# Fitting an antibody to a CobW C-terminal domain

An arginine juts from a strand of the target, and the starting antibody surrounds it with aspartate and tryptophan side chains. The target is the CobW C-terminal domain of human zinc-regulated GTPase metalloprotein activator 1B, and the binder is an antibody Fv. Every structure and change in binding here comes from computation, not measurement.

Target: IVTITFEVPGNAKEEHLNMFIQNLLWEKNVRNKDNHCMEVIRLKGLVSIKDKSQQVIVQGVHELYDLEETPVSWKDDTERTNRLVLLGRNLDKDILKQLFIATV

Starting design: VH: QVQLVQSGAEVKKPGASVKVSCKAFGYTITDYDIHWVRQAPGQGLEWVGWIDPQNGITNYAQKFQGRVTMTRDTSISTAYMELSRLRSDDTAVYYCAREDGATFALDIWGQGTMVTVSS VL: DIQMTQSPSSVSASVGDRVTIACRASESVYKYVNWYQQRPGKAPQLLIYAADDLESGVPSRFSGSGSGTDFTLTINSLQPEDFATYYCQQNDDEPWTFGGGTKLEIK

Structure prediction before any mutation:
Amino acid sequence: IVTITFEVPGNAKEEHLNMFIQNLLWEKNVRNKDNHCMEVIRLKGLVSIKDKSQQVIVQGVHELYDLEETPVSWKDDTERTNRLVLLGRNLDKDILKQLFIATV
Amino acid sequence: QVQLVQSGAEVKKPGASVKVSCKAFGYTITDYDIHWVRQAPGQGLEWVGWIDPQNGITNYAQKFQGRVTMTRDTSISTAYMELSRLRSDDTAVYYCAREDGATFALDIWGQGTMVTVSS
Amino acid sequence: DIQMTQSPSSVSASVGDRVTIACRASESVYKYVNWYQQRPGKAPQLLIYAADDLESGVPSRFSGSGSGTDFTLTINSLQPEDFATYYCQQNDDEPWTFGGGTKLEIK
């Protein structure tokens, strides 16, 4: 079991973000370099969703997840950055980061 | 006001166990991970691990694996850390701290619990 | 494990001075560095997160900078209440690790 953390600048498209999370938690079809299924036990993060000014918290455990807008807005004068923390088995940080980048 | 209040100081002999409590006030304990960090007298800070109080999922620093157990009782808004097979170099102040979901930093700390291990 | 090396280990300065504390990571942690203040006999308190973001309620005389491996905490116009030990901490990779601390003494 390992924890990985990565940061991706930009604004995620909500539909693509939901598909990313669902592929990890529901379909369990995301594989590492050795072709082993990555098992995500817990996912959490702070994300910027396209066309939303509010910071959004991601929380997922097993097959359940939630996207919750917080009362905090992104600062206008800084680049928005998504941060994700995943706990699980067979996780590959580089693959997961690239999959998240595709949502931006 | 948001705060974490820890149990009182403990004096233990080598080989014993200690269980430190950390009670949350002013927020919903299940919304935030609780980390444990220790500080030996005159020394720096050392991370022990975390618990997610919502579901009881934990992760421990390798150094403590097999000797530490983190638990919670959400009905009384309390997290616990138990350290077993104590030795003299476990003498430290043990802090609980909350990880903020937006900053990922430890934004609220308990007052600390001194654990002294001596023969 | 990511090692955080903090310097200097102590510094003496006068009220009104500018103080800079350095922190170096043994490998890149991007901007995943936090700074904490610990006053004597007290728990640590968060000052800076994500290298340069000021925690709410923290005086603006505190600032942070850096990315990758080299980070700094700066205190402008030092005040008597700033007498404390300062710790950097990385949260890029577990185990989370702290610098050795910098004790700030007011002349």
């Amino acid at each position: 079991i390992v924890t990985i953390t990565f940061e991706v600048p930009g604004n995620a498209k909500e539909e693509h973000l939901n598909m990313f999370i669902q592929n990890l938690l529901w379909e369990k079809n995301v594989r590492n370099k050795d072709n082993h299924c990555m098992e995500v036990i817990r996912l959490k993060g702070l994300v910027s969703i396209k066309d939303k000014s509010q910071q959004v918290i991601v929380q997922g455990v097993h097959e359940l997840y939630d996207l919750e807008e917080t009362p905090v807005s992104w600062k206008d004068d800084t680049e928005r950055t998504n941060r994700l923390v995943l706990l699980g088995r067979n996780l590959d940080k580089d693959i997961l980061k690239q999959l998240f980048i595709a949502t931006v | 006001q948001v705060q974490l209040v820890q149990s009182g100081a403990e004096v233990k002999k080598p080989g014993a166990s200690v269980k430190v409590s950390c009670k949350a006030f002013g927020y919903t304990i299940t919304d935030y991970d609780i980390h444990w960090v220790r500080q030996a007298p005159g020394q720096g800070l050392e991370w022990v691990g975390w618990i997610d109080p919502q579901n009881g999922i934990t992760n421990y620093a390798q150094k403590f694996q097999g000797r530490v157990t983190m638990t919670r009782d959400t009905s009384i808004s309390t997290a616990y850390m138990e350290l077993s097979r104590l030795r003299s170099d476990d003498t430290a102040v043990y802090y609980c701290a909350r990880e903020d979901g937006a900053t990922f930093a430890l934004d609220i700390w308990g007052q600390g619990t001194m654990v002294t291990v001596s023969s | 494990d990511i090692q955080m090396t903090q310097s200097p280990s102590s510094v003496s300065a006068s009220v009104g001075d500018r103080v800079t504390i350095a922190c170096r990571a043994s490998e890149s942690v991007y901007k995943y560095v936090n700074w904490y203040q610990q006053r004597p006999g007290k728990a640590p308190q968060l000052l800076i997160y994500a290298a340069d973001d000021l925690e709410s309620g923290v005086p603006s005389r505190f600032s942070g900078s850096g990315s990758g491996t080299d980070f700094t905490l700066t205190i402008n116009s030092l005040q008597p209440e700033d007498f404390a030990t300062y710790y950097c901490q990385q949260n890029d990779d577990e185990p989370w690790t702290f610098g050795g601390g910098t004790k700030l003494e007011i002349k």

Numbering runs sequentially along each chain. Binder residues are marked VH or VL, and unmarked residues belong to the target, including that arginine, R42. Each mutant is built on and compared with the baseline, the best design so far. Its edits carry forward only if it becomes the new baseline.

## The VH loops and the basic strands

What does VH T103S + VH F104W do? In CDR-H3, the threonine has no steady partner, while the phenylalanine rests against K44, G45, L46, R83 and V85.

Result: Predicted affinity decreases. The tryptophan covers the same patch except L46, the serine finds no partner, and VL Y30 leaves E7. The larger ring may shift the fit in this loop context.

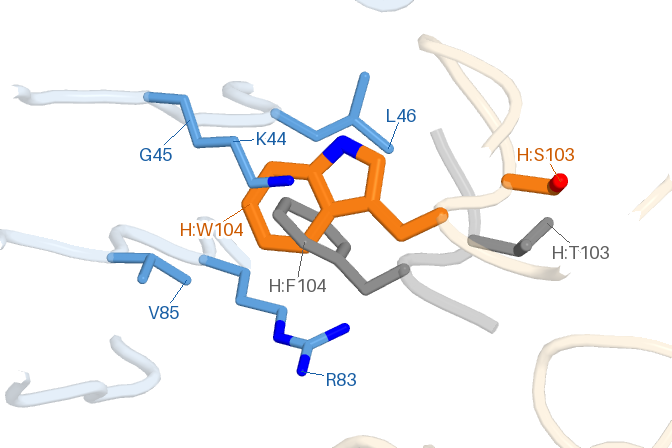
VH T103S + VH F104W near K44, L46, R83 and V85, with old side chains gray, new ones orange and target residues blue. Throughout, dashed lines are the polar contacts of just the one model drawn; the description keeps to bonds found in a majority of the models.

How does VH D33S + VL N91W fare? The CDR-H1 aspartate forms salt bridges with R42 and K44, and the CDR-L3 asparagine grazes R83.

Result: The calculation strongly disfavors this mutant and cannot place it reliably. Lost charge pairing, crowding by the tryptophan, or both could be responsible.

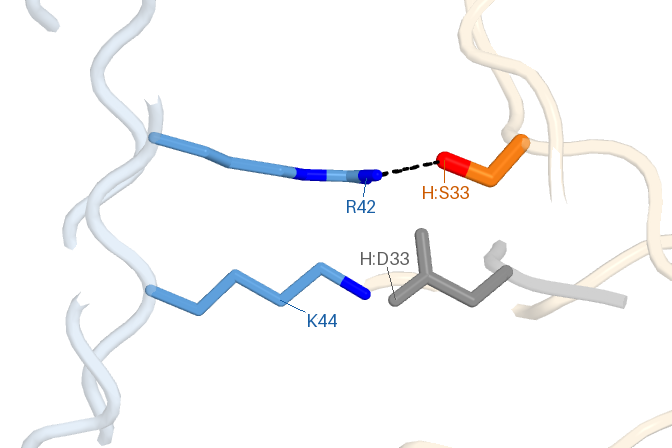
VH D33S beside R42 and K44.

What about VH E99F + VH T103D, both in CDR-H3? The glutamate pairs with K44, and the threonine makes no lasting contact.

Result: Predicted affinity decreases sharply, with no trustworthy complex to inspect. Phenylalanine cannot form the salt bridge, but its bulk or the new aspartate may matter as much.

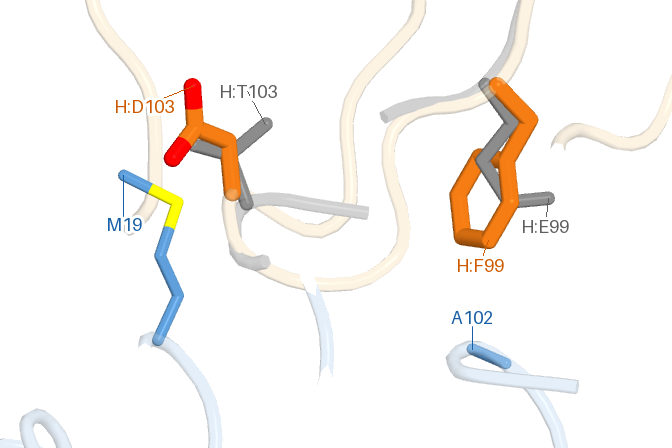
VH E99F + VH T103D with target M19 and A102, the old binder laid onto the new pose.

What follows from VH N59V + VH E99R? The CDR-H2 asparagine hydrogen-bonds to T3 and touches L87, while the glutamate bridges to K44.

Result: The pair is predicted to improve binding and becomes the baseline. Valine keeps only the L87 contact, and arginine sits near the like-charged R42. VH I57 gains contact with R42, while VH D33 loses K44 and VH F104 loses L46. Valine's nonpolar match to leucine plausibly outweighs an awkward charge, though neither edit is tested alone.

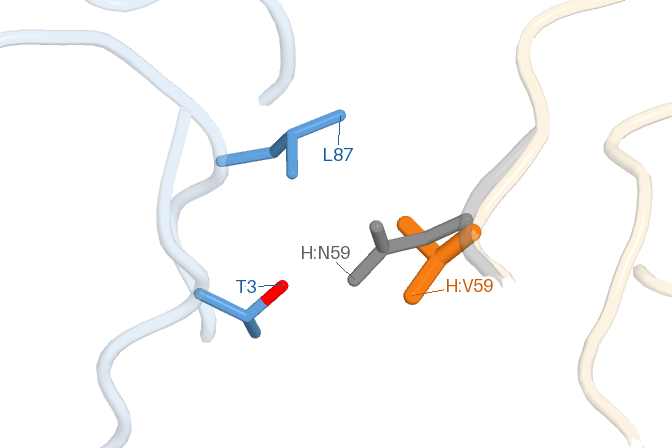
VH N59V beside T3 and L87.

## The aromatic residues around E7 and R83

How does the interface respond to VH F104W + VL Y30R? The phenylalanine lies on K44, G45, R83 and V85. The CDR-L1 tyrosine touches E7 and T81, hydrogen-bonding to the latter.

Result: This mutant is disfavored by the calculation. Arginine forms a salt bridge with E7 but misses T81, tryptophan misses G45, and VL D92 loses its backbone hydrogen bond to T5. These losses may outweigh new CDR-H2 contacts with I41, K44 and V61.

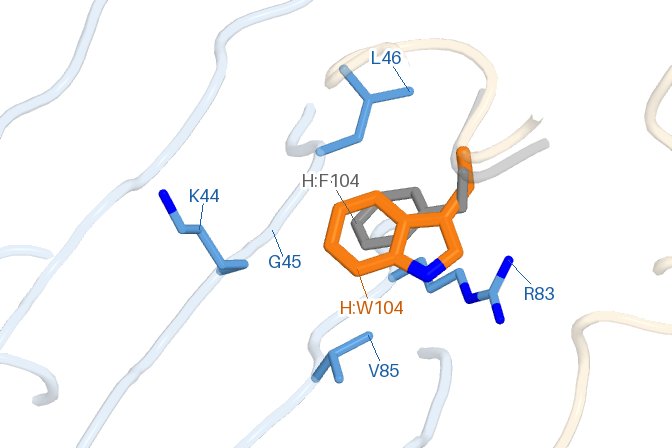
VH F104W among K44, G45, L46, R83 and V85.

What happens with VH V59N + VH R99E + VL Y32F? The valine touches L87, the arginine lies near R42, and the CDR-L1 tyrosine leans on E7 and R83.

Result: The edits are predicted to impair binding. The restored VH residues recover their bonds to T3 and K44, and phenylalanine keeps the tyrosine's packing, but VL Y30 loses its hydrogen bond to T81. The cost could come from undoing the earlier gain or from removing the hydroxyl.

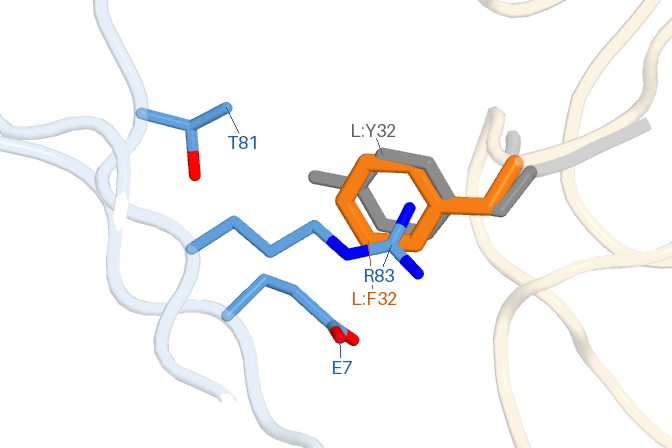
VL Y32F beside E7, T81 and R83.

## CDR-L3 and the target's first strand

What is the effect of VL D92H + VL E94S? The aspartate makes a backbone hydrogen bond to T5 and sits near the similarly charged E7. The glutamate lies against T3 and hydrogen-bonds to it.

Result: Predicted affinity decreases greatly, and the binder's placement becomes uncertain. Serine may be too short to hold T3, or shedding negative charge may suit this largely basic site poorly.

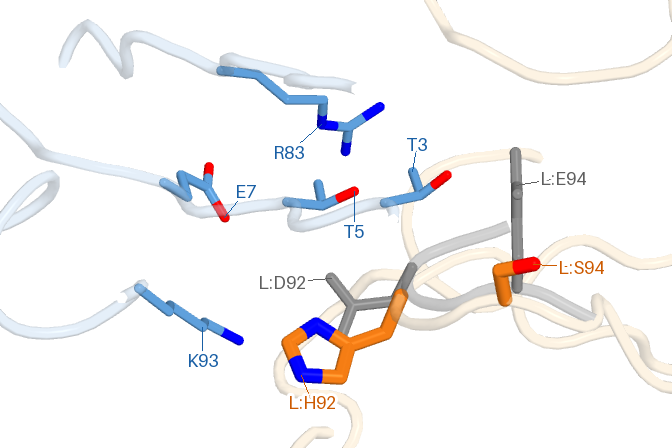
VL D92H + VL E94S near T3, T5, E7 and R83.

And VL Y32F + VL E94Y? The tyrosine being replaced contacts E7 and R83, while the glutamate holds T3.

Result: The calculation strongly disfavors the pair and yields no dependable arrangement. Like the previous mutant, it replaces VL E94, which suggests that this glutamate matters without isolating its role.

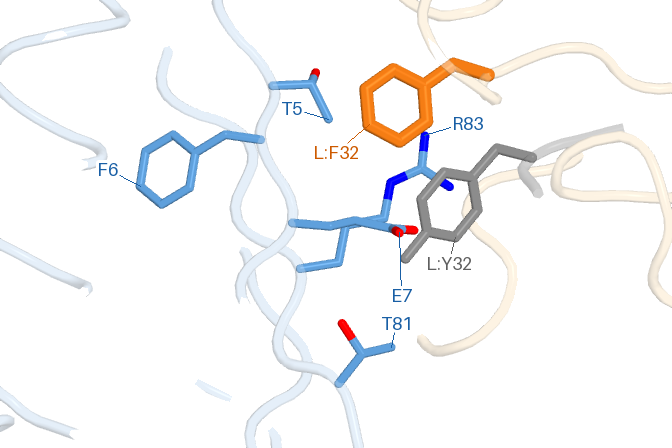
VL Y32F with T5, F6, E7, T81 and R83.

Where does VH T103D + VL N91W lead? In this baseline the threonine brushes R83, and the asparagine makes a backbone hydrogen bond to it.

Result: The edits are predicted to impair binding severely, leaving no reliable contacts to interpret. Each has appeared in another heavily disfavored mutant, so either could be at fault.

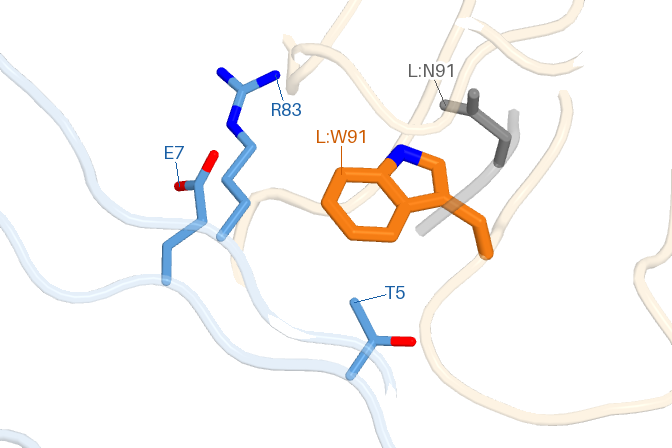
VL N91W near T5, E7 and R83.

## CDR-H3 and its neighbors

What comes of VH G101R + VH A102I + VH F104W? The glycine only skims target I57, and the alanine skims target L46, Q55 and I57. The phenylalanine covers K44, G45, R83 and V85.

Result: Predicted affinity increases slightly, and all three edits join the baseline. Arginine lies along target I57 and pairs with E68, isoleucine reaches T70 and V72, and tryptophan adds L84. VL Y32 gains a hydrogen bond to E7, while VL Y30 loses T81. The longer side chains appear to fill unused surface, though the tryptophan's share is unclear after its earlier showings.

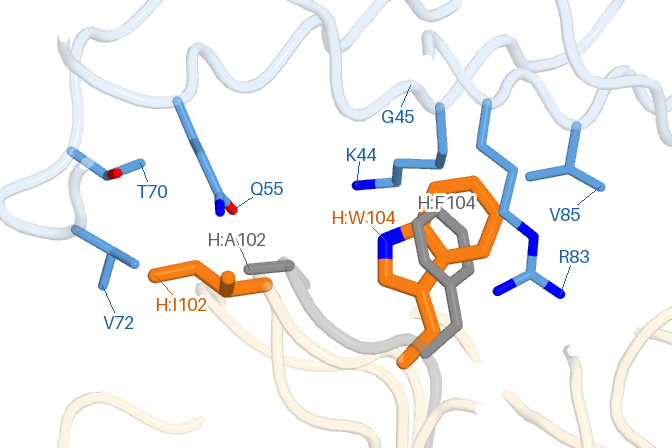
VH A102I + VH F104W with K44, T70, V72, R83 and V85.

How does VH V59N + VH R101G + VL D92K compare? The valine meets L87, the arginine engages target I57 and E68, and the aspartate has a backbone hydrogen bond to T5.

Result: The calculation disfavors it. Asparagine regains T3, but glycine gives up the E68 salt bridge. Lysine keeps the T5 bond while approaching K93, and CDR-L1 loses some contact with E7. A lost attraction and a new repulsion are plausible causes.

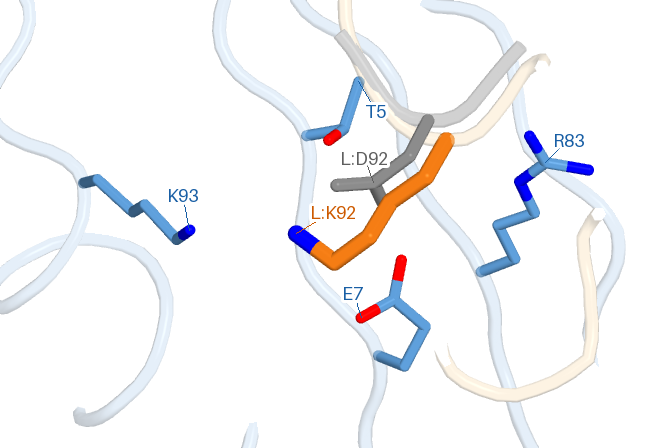
VL D92K near T5, E7, R83 and K93.

What does VH R99E + VL Y30R change? The arginine being replaced sits close to R42, and the tyrosine rests on E7.

Result: This mutant is favored by the calculation and becomes the baseline. Glutamate recovers its K44 salt bridge, and the new arginine pairs with E7, despite lying near R83. VH W104 loses L84. Better charge matching probably helps. VL Y30R may also cost less than before, because the tyrosine has already lost T81.

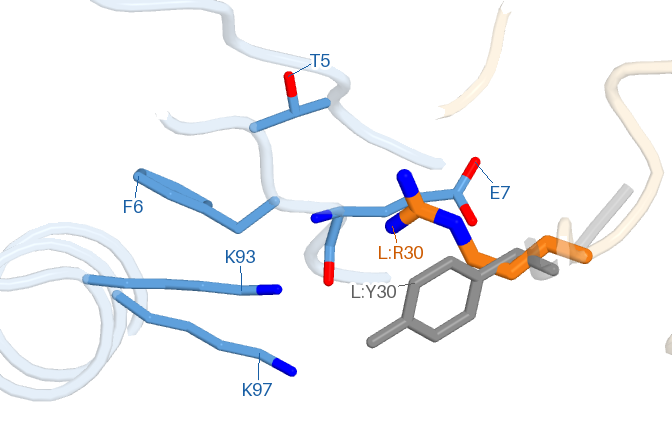
VL Y30R with T5, F6, E7, K93 and K97.

What if the edits are VH W104F + VL Y32F? The tryptophan spans K44, G45, R83 and V85. The tyrosine touches E7 and R83 and hydrogen-bonds to E7.

Result: Predicted affinity decreases steeply. Both new rings keep the packing partners, and VH F104 adds L46. However, E7 loses both the hydrogen bond and its salt bridge with VL R30, and VH I102 leaves T70. A disrupted polar network at E7 is a likely contributor, though the smaller VH ring may also count.

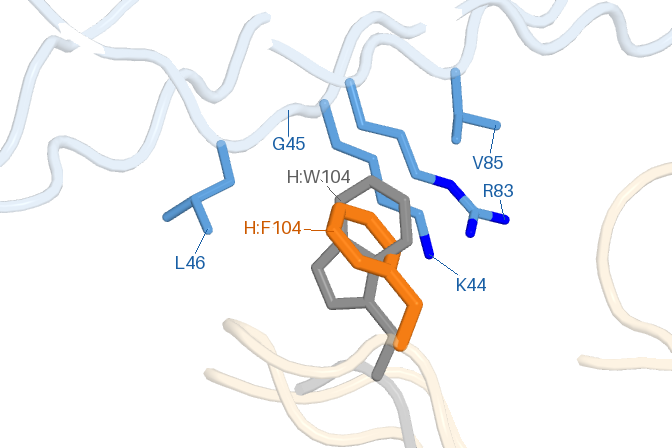
VH W104F among K44, G45, L46, R83 and V85.

## CDR-L3 between T5 and R83

How does VL N91D + VL D92W turn out? The asparagine makes a backbone hydrogen bond to R83, while the aspartate now scarcely reaches T5 and R83.

Result: The pair is predicted to improve binding and is carried into the baseline. VL D91 keeps the backbone bond and adds a salt bridge to R83. VL W92 makes a backbone hydrogen bond to T5 and spreads over T5, F6, E7 and R83, and VL D93 settles against T5. The loop seems to gain by moving its negative charge toward R83 and laying a broad ring on the strand.

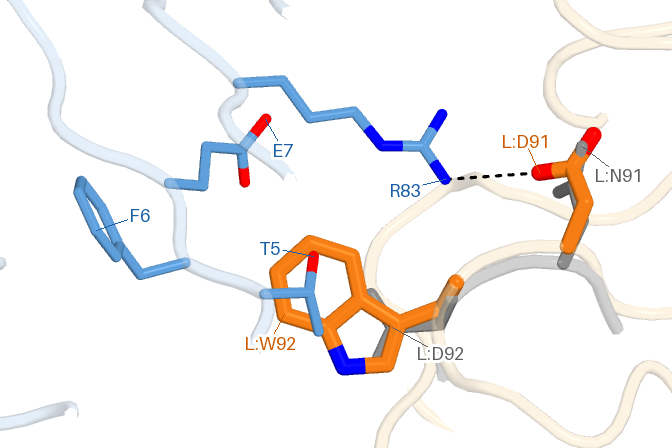
VL N91D + VL D92W beside T5, F6, E7 and R83.

What does the calculation make of VL R30S + VL W92Q? The arginine pairs with E7, and the tryptophan covers T5, F6, E7 and R83.

Result: The mutant is disfavored. Serine hydrogen-bonds to E7 and glutamine keeps the backbone bond to T5, but the salt bridge and ring packing disappear. Neutral polar groups seem an incomplete substitute for them.

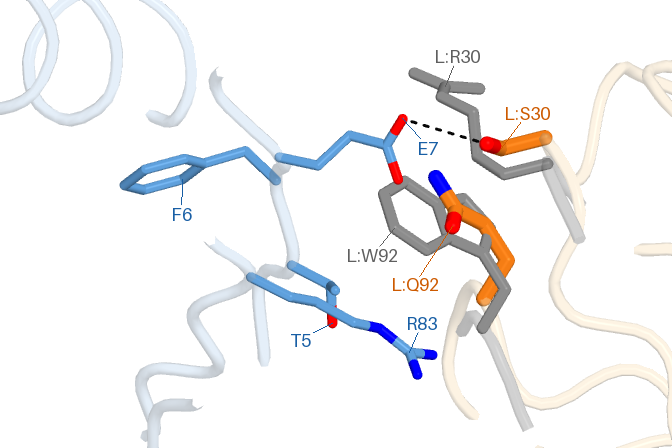
VL R30S + VL W92Q near T5, F6, E7 and R83.

How about VH W104M + VL W92D? Both tryptophans touch R83, the first also meeting K44, G45 and V85, and the second T5, F6 and E7.

Result: Predicted affinity decreases. Methionine retains only G45 and R83, and aspartate makes glancing contact with T5 and R83. The loss of broad aromatic surfaces probably outweighs contacts gained elsewhere, including a salt bridge from VH D33 to K44.

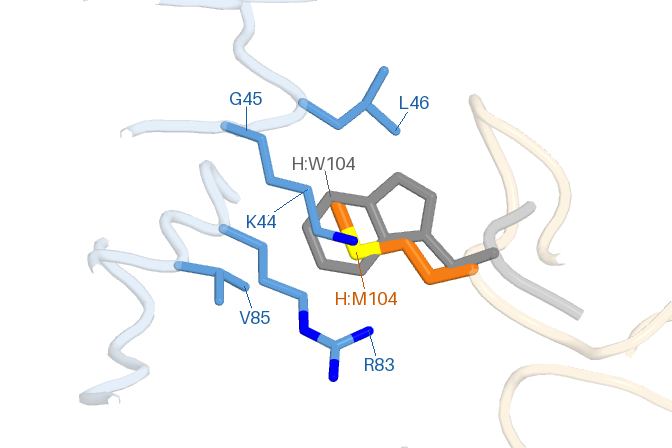
VH W104M with K44, G45, L46, R83 and V85.

What happens with VL W92K + VL D93E? The tryptophan lies across T5, F6, E7 and R83, and the aspartate touches T5.

Result: The edits are predicted to impair binding. Lysine preserves the backbone bond to T5 but loses the packing and sits near K93, while glutamate only brushes T5 and K93. The backbone bond evidently survives several side chains, so the ring is probably what is missed.

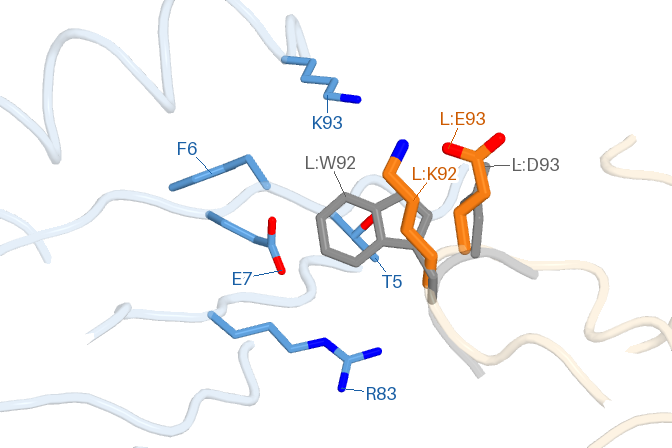
VL W92K + VL D93E near T5, F6, E7, R83 and K93.

## The whole interface

The best design overall carries VH N59V + G101R + A102I + F104W and VL Y30R + N91D + D92W, with VH E99 restored. Its predicted binding is far better than the starting design's, and its interface is modelled with confidence.

Final design: VH: QVQLVQSGAEVKKPGASVKVSCKAFGYTITDYDIHWVRQAPGQGLEWVGWIDPQNGITVYAQKFQGRVTMTRDTSISTAYMELSRLRSDDTAVYYCAREDRITWALDIWGQGTMVTVSS VL: DIQMTQSPSSVSASVGDRVTIACRASESVRKYVNWYQQRPGKAPQLLIYAADDLESGVPSRFSGSGSGTDFTLTINSLQPEDFATYYCQQDWDEPWTFGGGTKLEIK

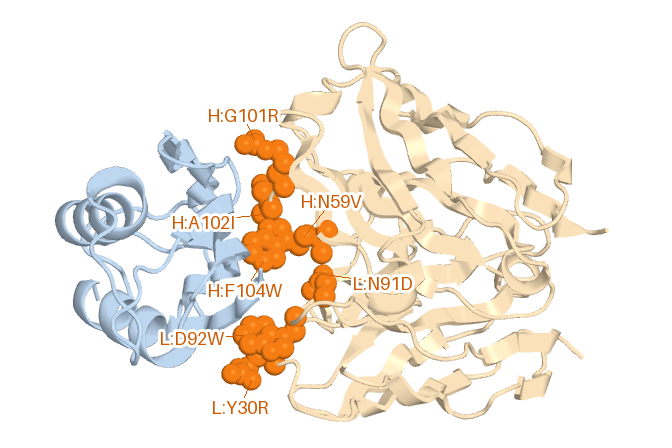
The whole final complex, with the target pale blue, the binder pale orange and side chains that differ from the start as orange spheres.

What does this target want from a binder? Because the edits come in groups, preferences at single positions remain inferences. The predictions favor charges matched locally: VH D33 and VH D52 at R42, VH E99 at K44, VL D91 at R83 and the unedited VL D53 at K75. The target's acidic E68 and E7 take arginines, VH R101 and VL R30.

Between these charges, the predictions favor broad rings, with VL W92 on the first strand and VH W104 over K44 and V85, the latter only alongside VH R101 and VH I102. Branched nonpolar residues suit the edges, with VH V59 on L87 and VH I102 on L46, T70 and V72. VL Y32 and VL E94 supply hydrogen bonds to E7 and T3.

The calculations argue against removing the VL Y32 hydroxyl, replacing VH D33 or VL E94, or trading VL W92 for a polar side chain, including a lysine next to K93. They also disfavor every mutant carrying VL N91W, VH E99F or VH T103D.